# Fitting a minibinder to a DUF218 domain-containing protein

The starting design is a helical minibinder of 91 residues with no reliably predicted way of sitting on its target, a DUF218 domain-containing protein from Herpotrichiellaceae. Every structure and outcome here reflects a computed view of the interface rather than a laboratory measurement.

Target sequence, possibly one domain of the protein: MPPSTCFWPPTHLIIVCCHAIYVGGEGGCADEANWLIEPFQTGETETYIRHIEAGVKELAENQDTAILVFSGGATKRDRTARSEGEAYLSKQSKAKQKQRVLVQSEESVHDVMGTHTHSSPAHTNTDTSPSTSTSTLRSRIFIDRYATDSYQNVLLPLIQFPLFAQELQSRLRGEAPSGSYDNHDSHSQTRTMPAVDEDEHAAAAMDPNSDAKMSIPTWPAKLTVVSHAFKRWRFLDLHVPAARFPVAQTTYIGIDPPFESERMAEIEEGDRLRGYGVWKGDLYGLGALLRGKREKRGWDEGVFRAEVVGRFAGQARRQVEGVLAFKGRGDDERAPWETGCG

Starting binder: MTIKELLDQIREFLENFFSYDKEEREKRIVEIDENLESAMNSTKDKLLKELYDLYYYHIIYLSETGDLEEFDEKASEMFEIADKLEEKEEE

Structure prediction before any mutation:
Amino acid sequence: MPPSTCFWPPTHLIIVCCHAIYVGGEGGCADEANWLIEPFQTGETETYIRHIEAGVKELAENQDTAILVFSGGATKRDRTARSEGEAYLSKQSKAKQKQRVLVQSEESVHDVMGTHTHSSPAHTNTDTSPSTSTSTLRSRIFIDRYATDSYQNVLLPLIQFPLFAQELQSRLRGEAPSGSYDNHDSHSQTRTMPAVDEDEHAAAAMDPNSDAKMSIPTWPAKLTVVSHAFKRWRFLDLHVPAARFPVAQTTYIGIDPPFESERMAEIEEGDRLRGYGVWKGDLYGLGALLRGKREKRGWDEGVFRAEVVGRFAGQARRQVEGVLAFKGRGDDERAPWETGCG
Amino acid sequence: MTIKELLDQIREFLENFFSYDKEEREKRIVEIDENLESAMNSTKDKLLKELYDLYYYHIIYLSETGDLEEFDEKASEMFEIADKLEEKEEE
């Protein structure tokens, strides 16, 4: 790998599974009324923030090799076009501020917030004195806006990983001064810090009209999944193996709500029967219940194929199409990440 | 939705299970699952929990295997629980 003009590709995928949509309002994210939740989720929005904090902490501890994906689609389209992943991204700034406090002793540079990319006029939310490491960390955060269930929380970020890795390199070049390739030093800040808009970044990363197609993808060698502790075995026994990712290279970070033990026992029993139990008999979500839930939550395979699969070419595209079409046939269902690190 | 309305929805579904085409059956399976989950979160009724466990674990599973005799047996158990719940609700 001749790296004269690019950063080392990431090898570690961190997934924060999203569960609800923050829509804003007076009181901010601490006010549960500002979230679109189901009644069974009452009291859980603080836990969703803790999932974000855990994902951002994991990213910060692995920032040379990892990217973070908030995974969750637009599951409440009758109320908002916003995806769960976009909502979680909007709240990651609070989590990053907490991590900044923990990490900041080594990074005493100004940083462009938003800074983080591009071309916008250089105004001016120029609380950009924060460090280049802070800009770099934000550049490693992406959204999977398609997933509508917990298997898709694993599978769809895995499929998108090479596209996110490609976008990461573009973001890191856009944060460097024109033509600079050595902006990975903590003191590599130039006189001009690009001001970038997160919306502009996300739009560029997901532009379906991009002509460039990926022929030689790089797949992750390591996976971290952040969700509820009570879902641990659903992910480790069922989803990760069904996606053909090695469990030995997977870390699960489980965080449950701080409910009373009786309520938690009821939630755990419900997951055993209606979460784990259903997935055990339907590993790919193709049965009537799981497929129907996907449809109701807005899963549209045609859109995913056009916007994501269509960005691959040649053998890479065939491999991605194959993994998306797994049905439990076993012998010839192989994922591209099984052949080693990409 | 009231408990009575939910129980009537379940009875209608079970009585017509094999008359629905696949698409309509799937839609109803998801609707009933969501209504049962919502009711469970609103009340801690032991019979409702038993009904939900039976619906979810057995009826959904059995609909994929096609065993008519076992399906009818489990549906009868669900009718009995629904009758008990309705009786209790009317008290």

Each trial changes binder residues in the baseline, the best design so far.

## Binder helices 2 and 3 and their connecting loop

Problem 1. In which direction do E37→Y and K44→R push predicted binding?

Solution. Downward. Helix 2 trades an acid for an aromatic ring, while the loop keeps its positive charge. Neither design settles on the target, so contacts cannot explain the decline. The starting design remains the baseline.

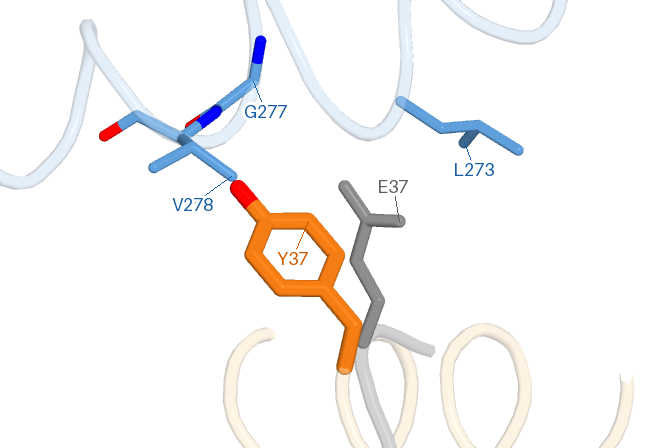
E37→Y near target L273, G277 and V278, with the old binder laid onto the new pose, the old side chain gray, the new one orange and target residues blue. Each close-up shows one of several predicted models, with close polar atoms joined by dashes; a bond that most other predictions lack is treated as absent in the text.

Problem 2. Is the variant with K44→W and I60→Y predicted to bind the target worse?

Solution. Yes, worse. Bulky rings enter the loop and helix 3, but the binder's placement stays uncertain and offers no explanation. Both changes are dropped.

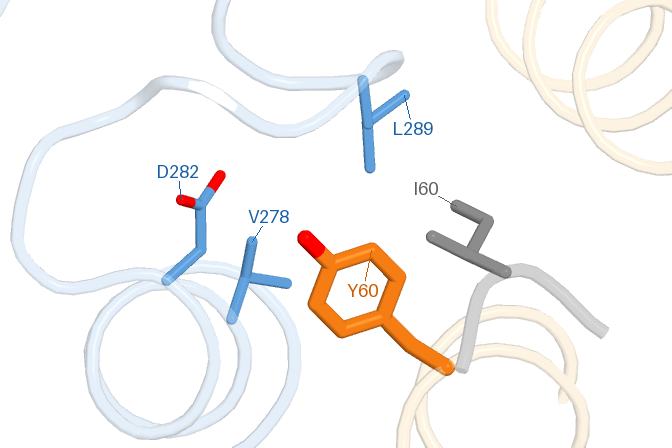
I60→Y with target V278, D282 and L289.

Problem 3. Do N41→Y and E64→N sacrifice predicted binding strength?

Solution. No, predicted strength improves, and the binder takes up a definite position. On helix 2, Y41 rests against target P39 and F40, whose rings suit an aromatic partner. On helix 3, the neutral amide N64 hydrogen-bonds to the backbone of target A288. Either change could be responsible, and both enter the baseline.

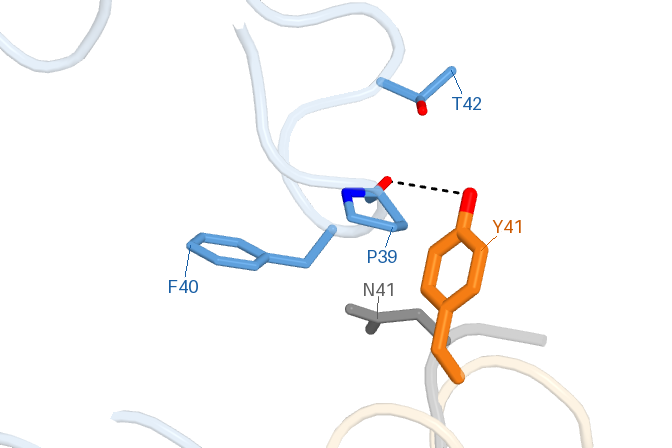
N41→Y with target P39, F40 and T42.

## The surface around target L289

Problem 4. Classify the variant with E26→L and I60→Y as affinity-enhancing, affinity-reducing or neutral in the prediction.

Solution. Strongly affinity-reducing, as modelled. In the baseline, E26 on helix 2 lies against target A288 and forms a salt bridge with target R291, while binder I60 meets target L289. The variant loses its defined placement and is discarded. Leucine cannot pair with a charge, and tyrosine may be too large for position 60.

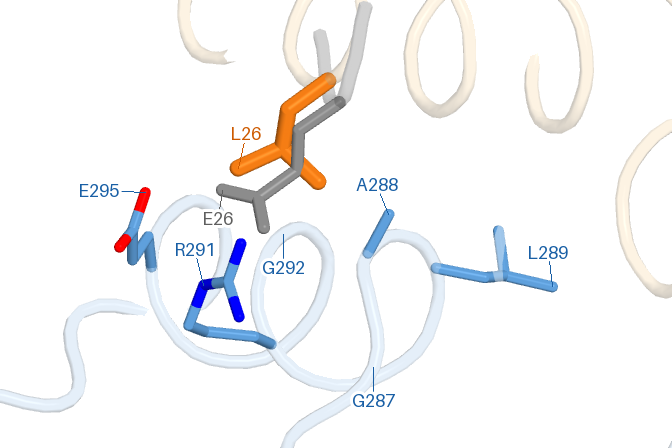
E26→L with target A288, L289, R291 and G292.

Problem 5. Say whether E26→S and K49→L leave predicted binding better or worse than the baseline's.

Solution. Neither; predicted binding looks about equal. Binder S26 gives up the salt bridge to target R291 but still touches A288, and it hydrogen-bonds to the target backbone at A288 and G292. On helix 3, K49 pairs with target E269, whereas L49 only grazes target R274. Gains and losses may cancel, and the baseline stands.

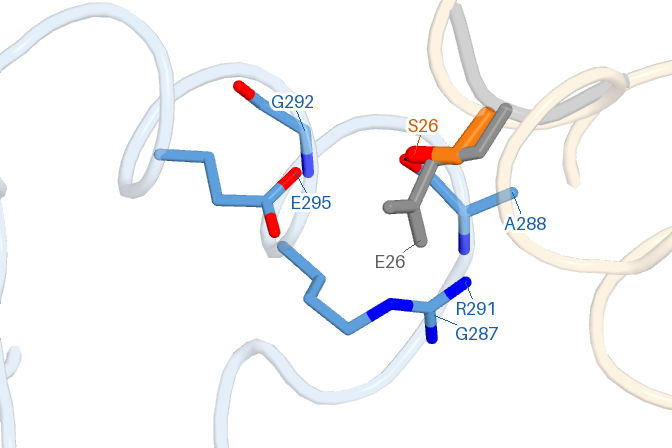
E26→S with target A288, R291 and G292.

Problem 6. Which way do V30→A and Y52→W move computed binding?

Solution. Sharply downward. V30 on helix 2 nestles against target L289, G292 and K293, and Y52 on helix 3 leans on target R274. The variant has no dependable placement and is dropped. Alanine may leave a hollow where valine fits, though this trial cannot separate that from the effect of the larger ring.

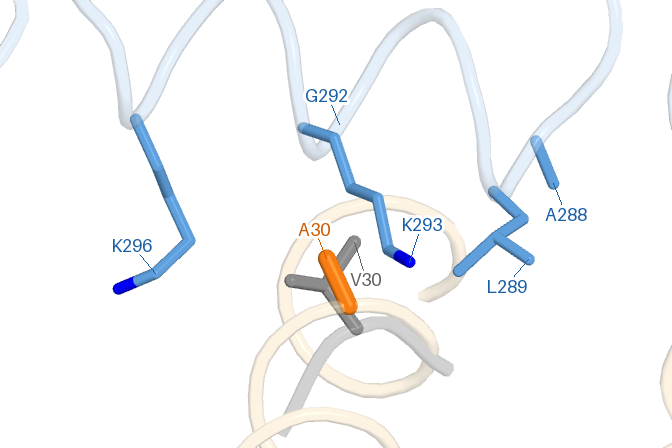
V30→A with target L289, G292 and K293.

Problem 7. Should we expect the variant with V30→K and Y56→M to bind worse?

Solution. Yes, it is predicted to bind far worse. A long, charged side chain replaces the compact binder V30, and helix 3 loses the ring that spans target R274, V278 and L289. Either disruption could explain why the binder no longer settles in place. Neither change is kept.

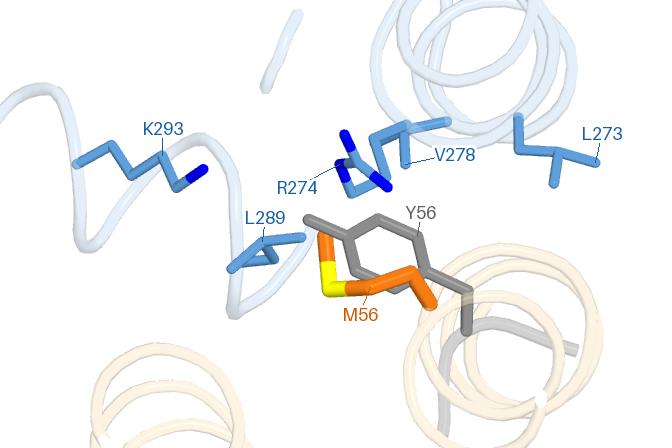
Y56→M with target R274, V278 and L289.

## The end of binder helix 2 and the loop

Problem 8. Do E34→I and Y41→M cost the design modelled binding strength?

Solution. Yes, much of the modelled strength is lost, along with any clear placement. Isoleucine cannot reproduce the salt bridge from binder E34 to target K296, and methionine lacks the flat ring that binder Y41 lays against target P39 and F40. Either loss may matter, and the baseline is unchanged.

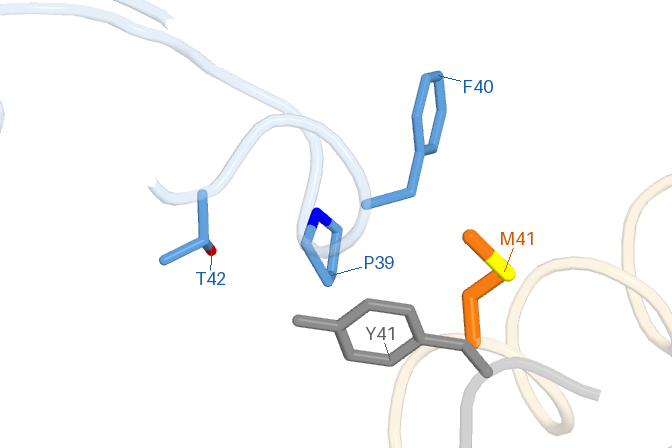
Y41→M with target P39, F40 and T42.

Problem 9. Is the variant with Y41→F and K44→E predicted to be affinity-enhancing, affinity-reducing or neutral?

Solution. Affinity-reducing, by a large predicted margin. Phenylalanine keeps the ring that meets target P39 and F40, losing only the hydroxyl. Binder K44 forms a salt bridge with target E266, so reversing its charge plausibly brings repulsion, although a role for the hydroxyl is not excluded. The variant finds no reliable position and is set aside.

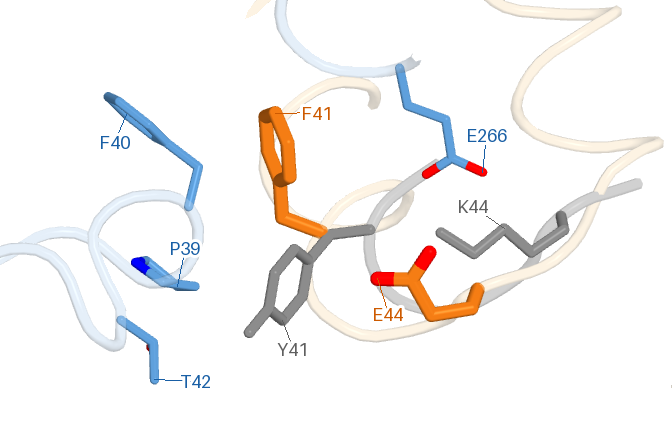
Y41→F and K44→E with target P39, F40, T42 and E266.

## Around target A288 and R291

Problem 10. Do E26→S and Y52→W leave the binder better or worse than the baseline in predicted binding?

Solution. Better, in the prediction. Binder S26 again exchanges the salt bridge to target R291 for hydrogen bonds to the target backbone at A288 and G292. Binder W52 lies on target R274 as tyrosine does, offering arginine a broader ring. A close approach between the positive charges of binder K22 and target R291 also disappears.

Both changes join the baseline, though neither is tested alone. Since tryptophan is acceptable here, V30→A becomes the likelier cause of the drop in trial 6.

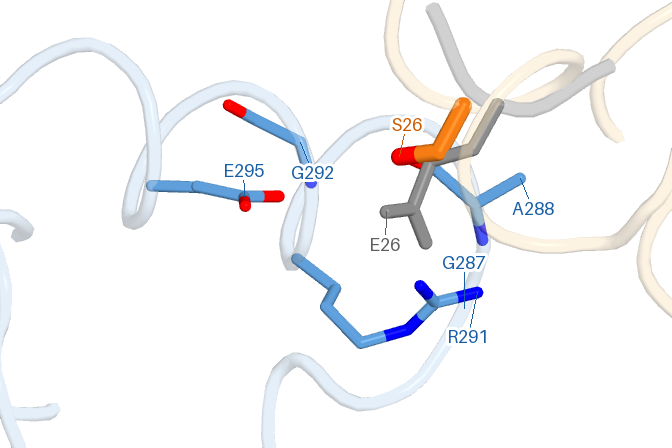
E26→S with target G287, A288, R291, G292 and E295.

Problem 11. In which direction do K22→S and S38→Y push modelled binding?

Solution. Upward. On helix 2, K22 only brushes the like-charged target R291, whereas the neutral S22 hydrogen-bonds to it. Farther along that helix, S38 has no lasting partner, but the larger Y38 reaches target P39. Both may help, and both are carried forward.

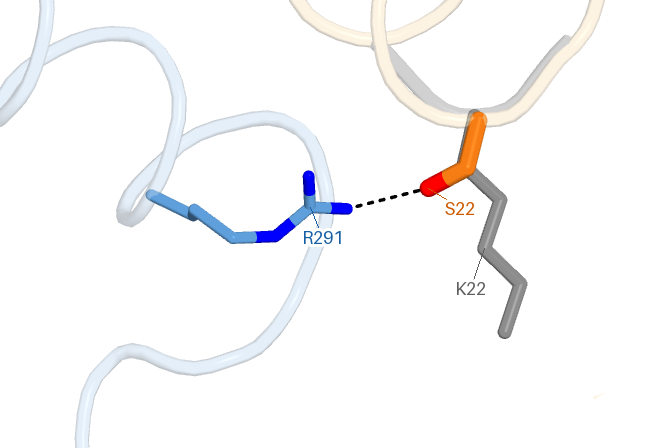
K22→S with target R291.

Problem 12. Is the variant with S26→Q and I60→V expected to bind the target worse?

Solution. Yes, far worse by prediction. Binder Q26 touches target A288, R291 and G292 and hydrogen-bonds to target E295, but serine's bonds to the target backbone vanish, as does the bond from binder S22 to target R291. Binder V60 still meets target L289, and binder Y56 gains a hydrogen bond to target K293.

New contacts need not mean a better fit. The longer glutamine may hold helix 2 away from the target backbone, or the smaller valine may fill its space less well. The baseline stays.

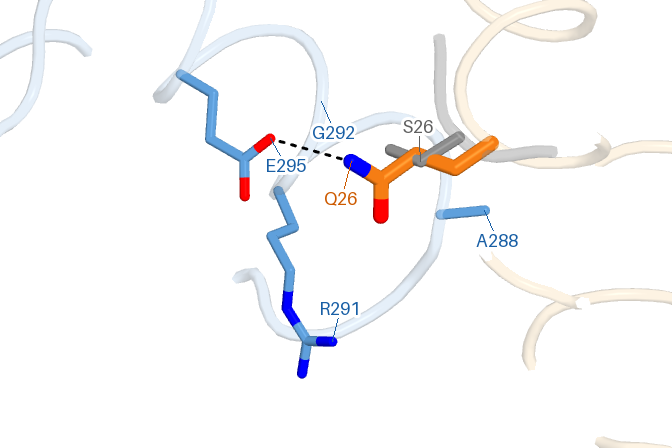
S26→Q with target A288, R291, G292 and E295.

## The target stretch from E266 to R274

Problem 13. Do Q9→E and K44→R give up computed binding strength?

Solution. No, computed strength improves. Position 9 on helix 1 has no steady target partner before or after. Binder K44 also lacks one in this baseline, but R44 forms a salt bridge with target E266, perhaps helped by arginine's reach and broad charged tip. Elsewhere, binder Y61 comes to lie against target L273 and G277 and hydrogen-bonds to the L273 backbone, while binder Y41 leaves target F40.

Both changes are kept. The contacts point toward arginine without isolating it, and the decline in trial 1 suggests that any benefit depends on the rest of the binder.

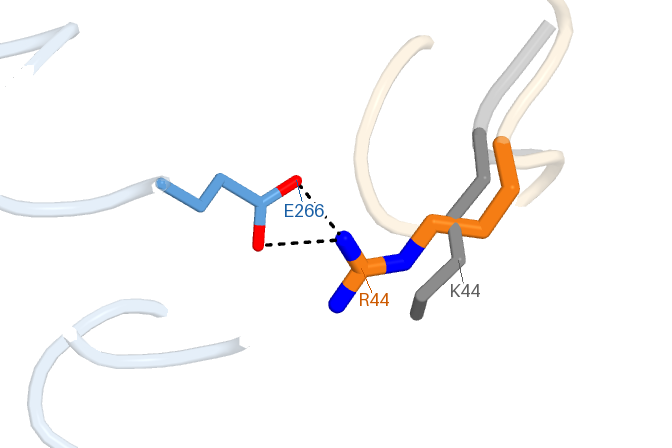
K44→R with target E266.

Problem 14. Classify the predicted effect of K49→L and Y57→A as affinity-enhancing, affinity-reducing or neutral.

Solution. Affinity-reducing, as computed. Binder K49 has no stable partner by now, and L49 merely skims target R274. On helix 3, Y57 rests on target L273, which alanine fails to reach, and binder Y61 loses its hold on target L273 and G277. The missing ring is the likelier cause, since it may also support Y61 one turn away. Neither change is adopted.

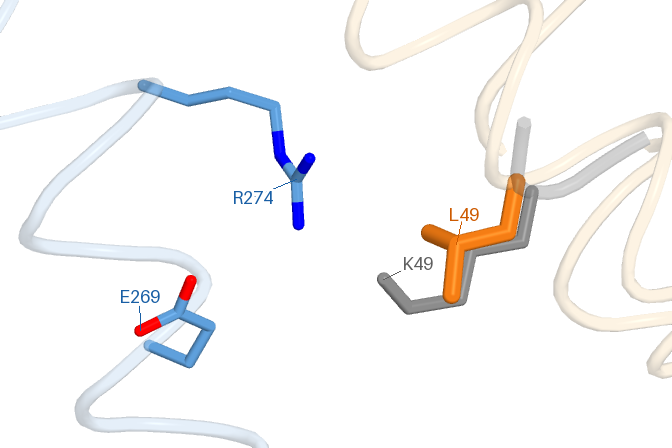
K49→L with target E269 and R274.

## The whole interface

The best design comes from trial 13 and carries Q9→E, K22→S, E26→S, S38→Y, N41→Y, K44→R, Y52→W and E64→N. Its interface is confidently modelled, and it is predicted to bind far better than the start.

Final binder: MTIKELLDEIREFLENFFSYDSEERSKRIVEIDENLEYAMYSTRDKLLKELWDLYYYHIIYLSNTGDLEEFDEKASEMFEIADKLEEKEEE

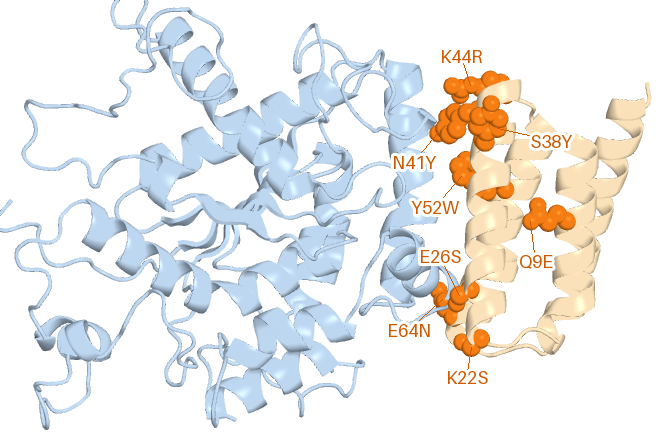
The final complex, with the target pale blue, the binder pale orange and side chains that differ from the start as orange spheres.

The predictions favor a hydrophobic and aromatic center. Binder I29, V30 and I60 cover the area around target L289 and G292, while binder W52, Y56, Y57 and Y61 line the target helix from L273 to V278. Beside this center they favor small hydrogen-bonding side chains, with binder S22 meeting target R291 and binder S26 the backbone of target A288.

Opposite charges complete the fit: binder D33, E34 and D53 pair with target K293, K296 and R274 respectively, and binder R44 with target E266. One mismatch remains, binder E23 near target E295. Binder Y38, Y41 and N64 arrive in improving trials but are not among the final contacts, so their lasting value is uncertain.

Because the changes come in pairs, what to avoid is an inference. In the binder, the predictions disfavor shrinking or charging V30, removing the rings at 56 or 57, replacing I60 with tyrosine or valine, placing leucine or glutamine at 26, losing the acid at 34, and putting an acid at 44.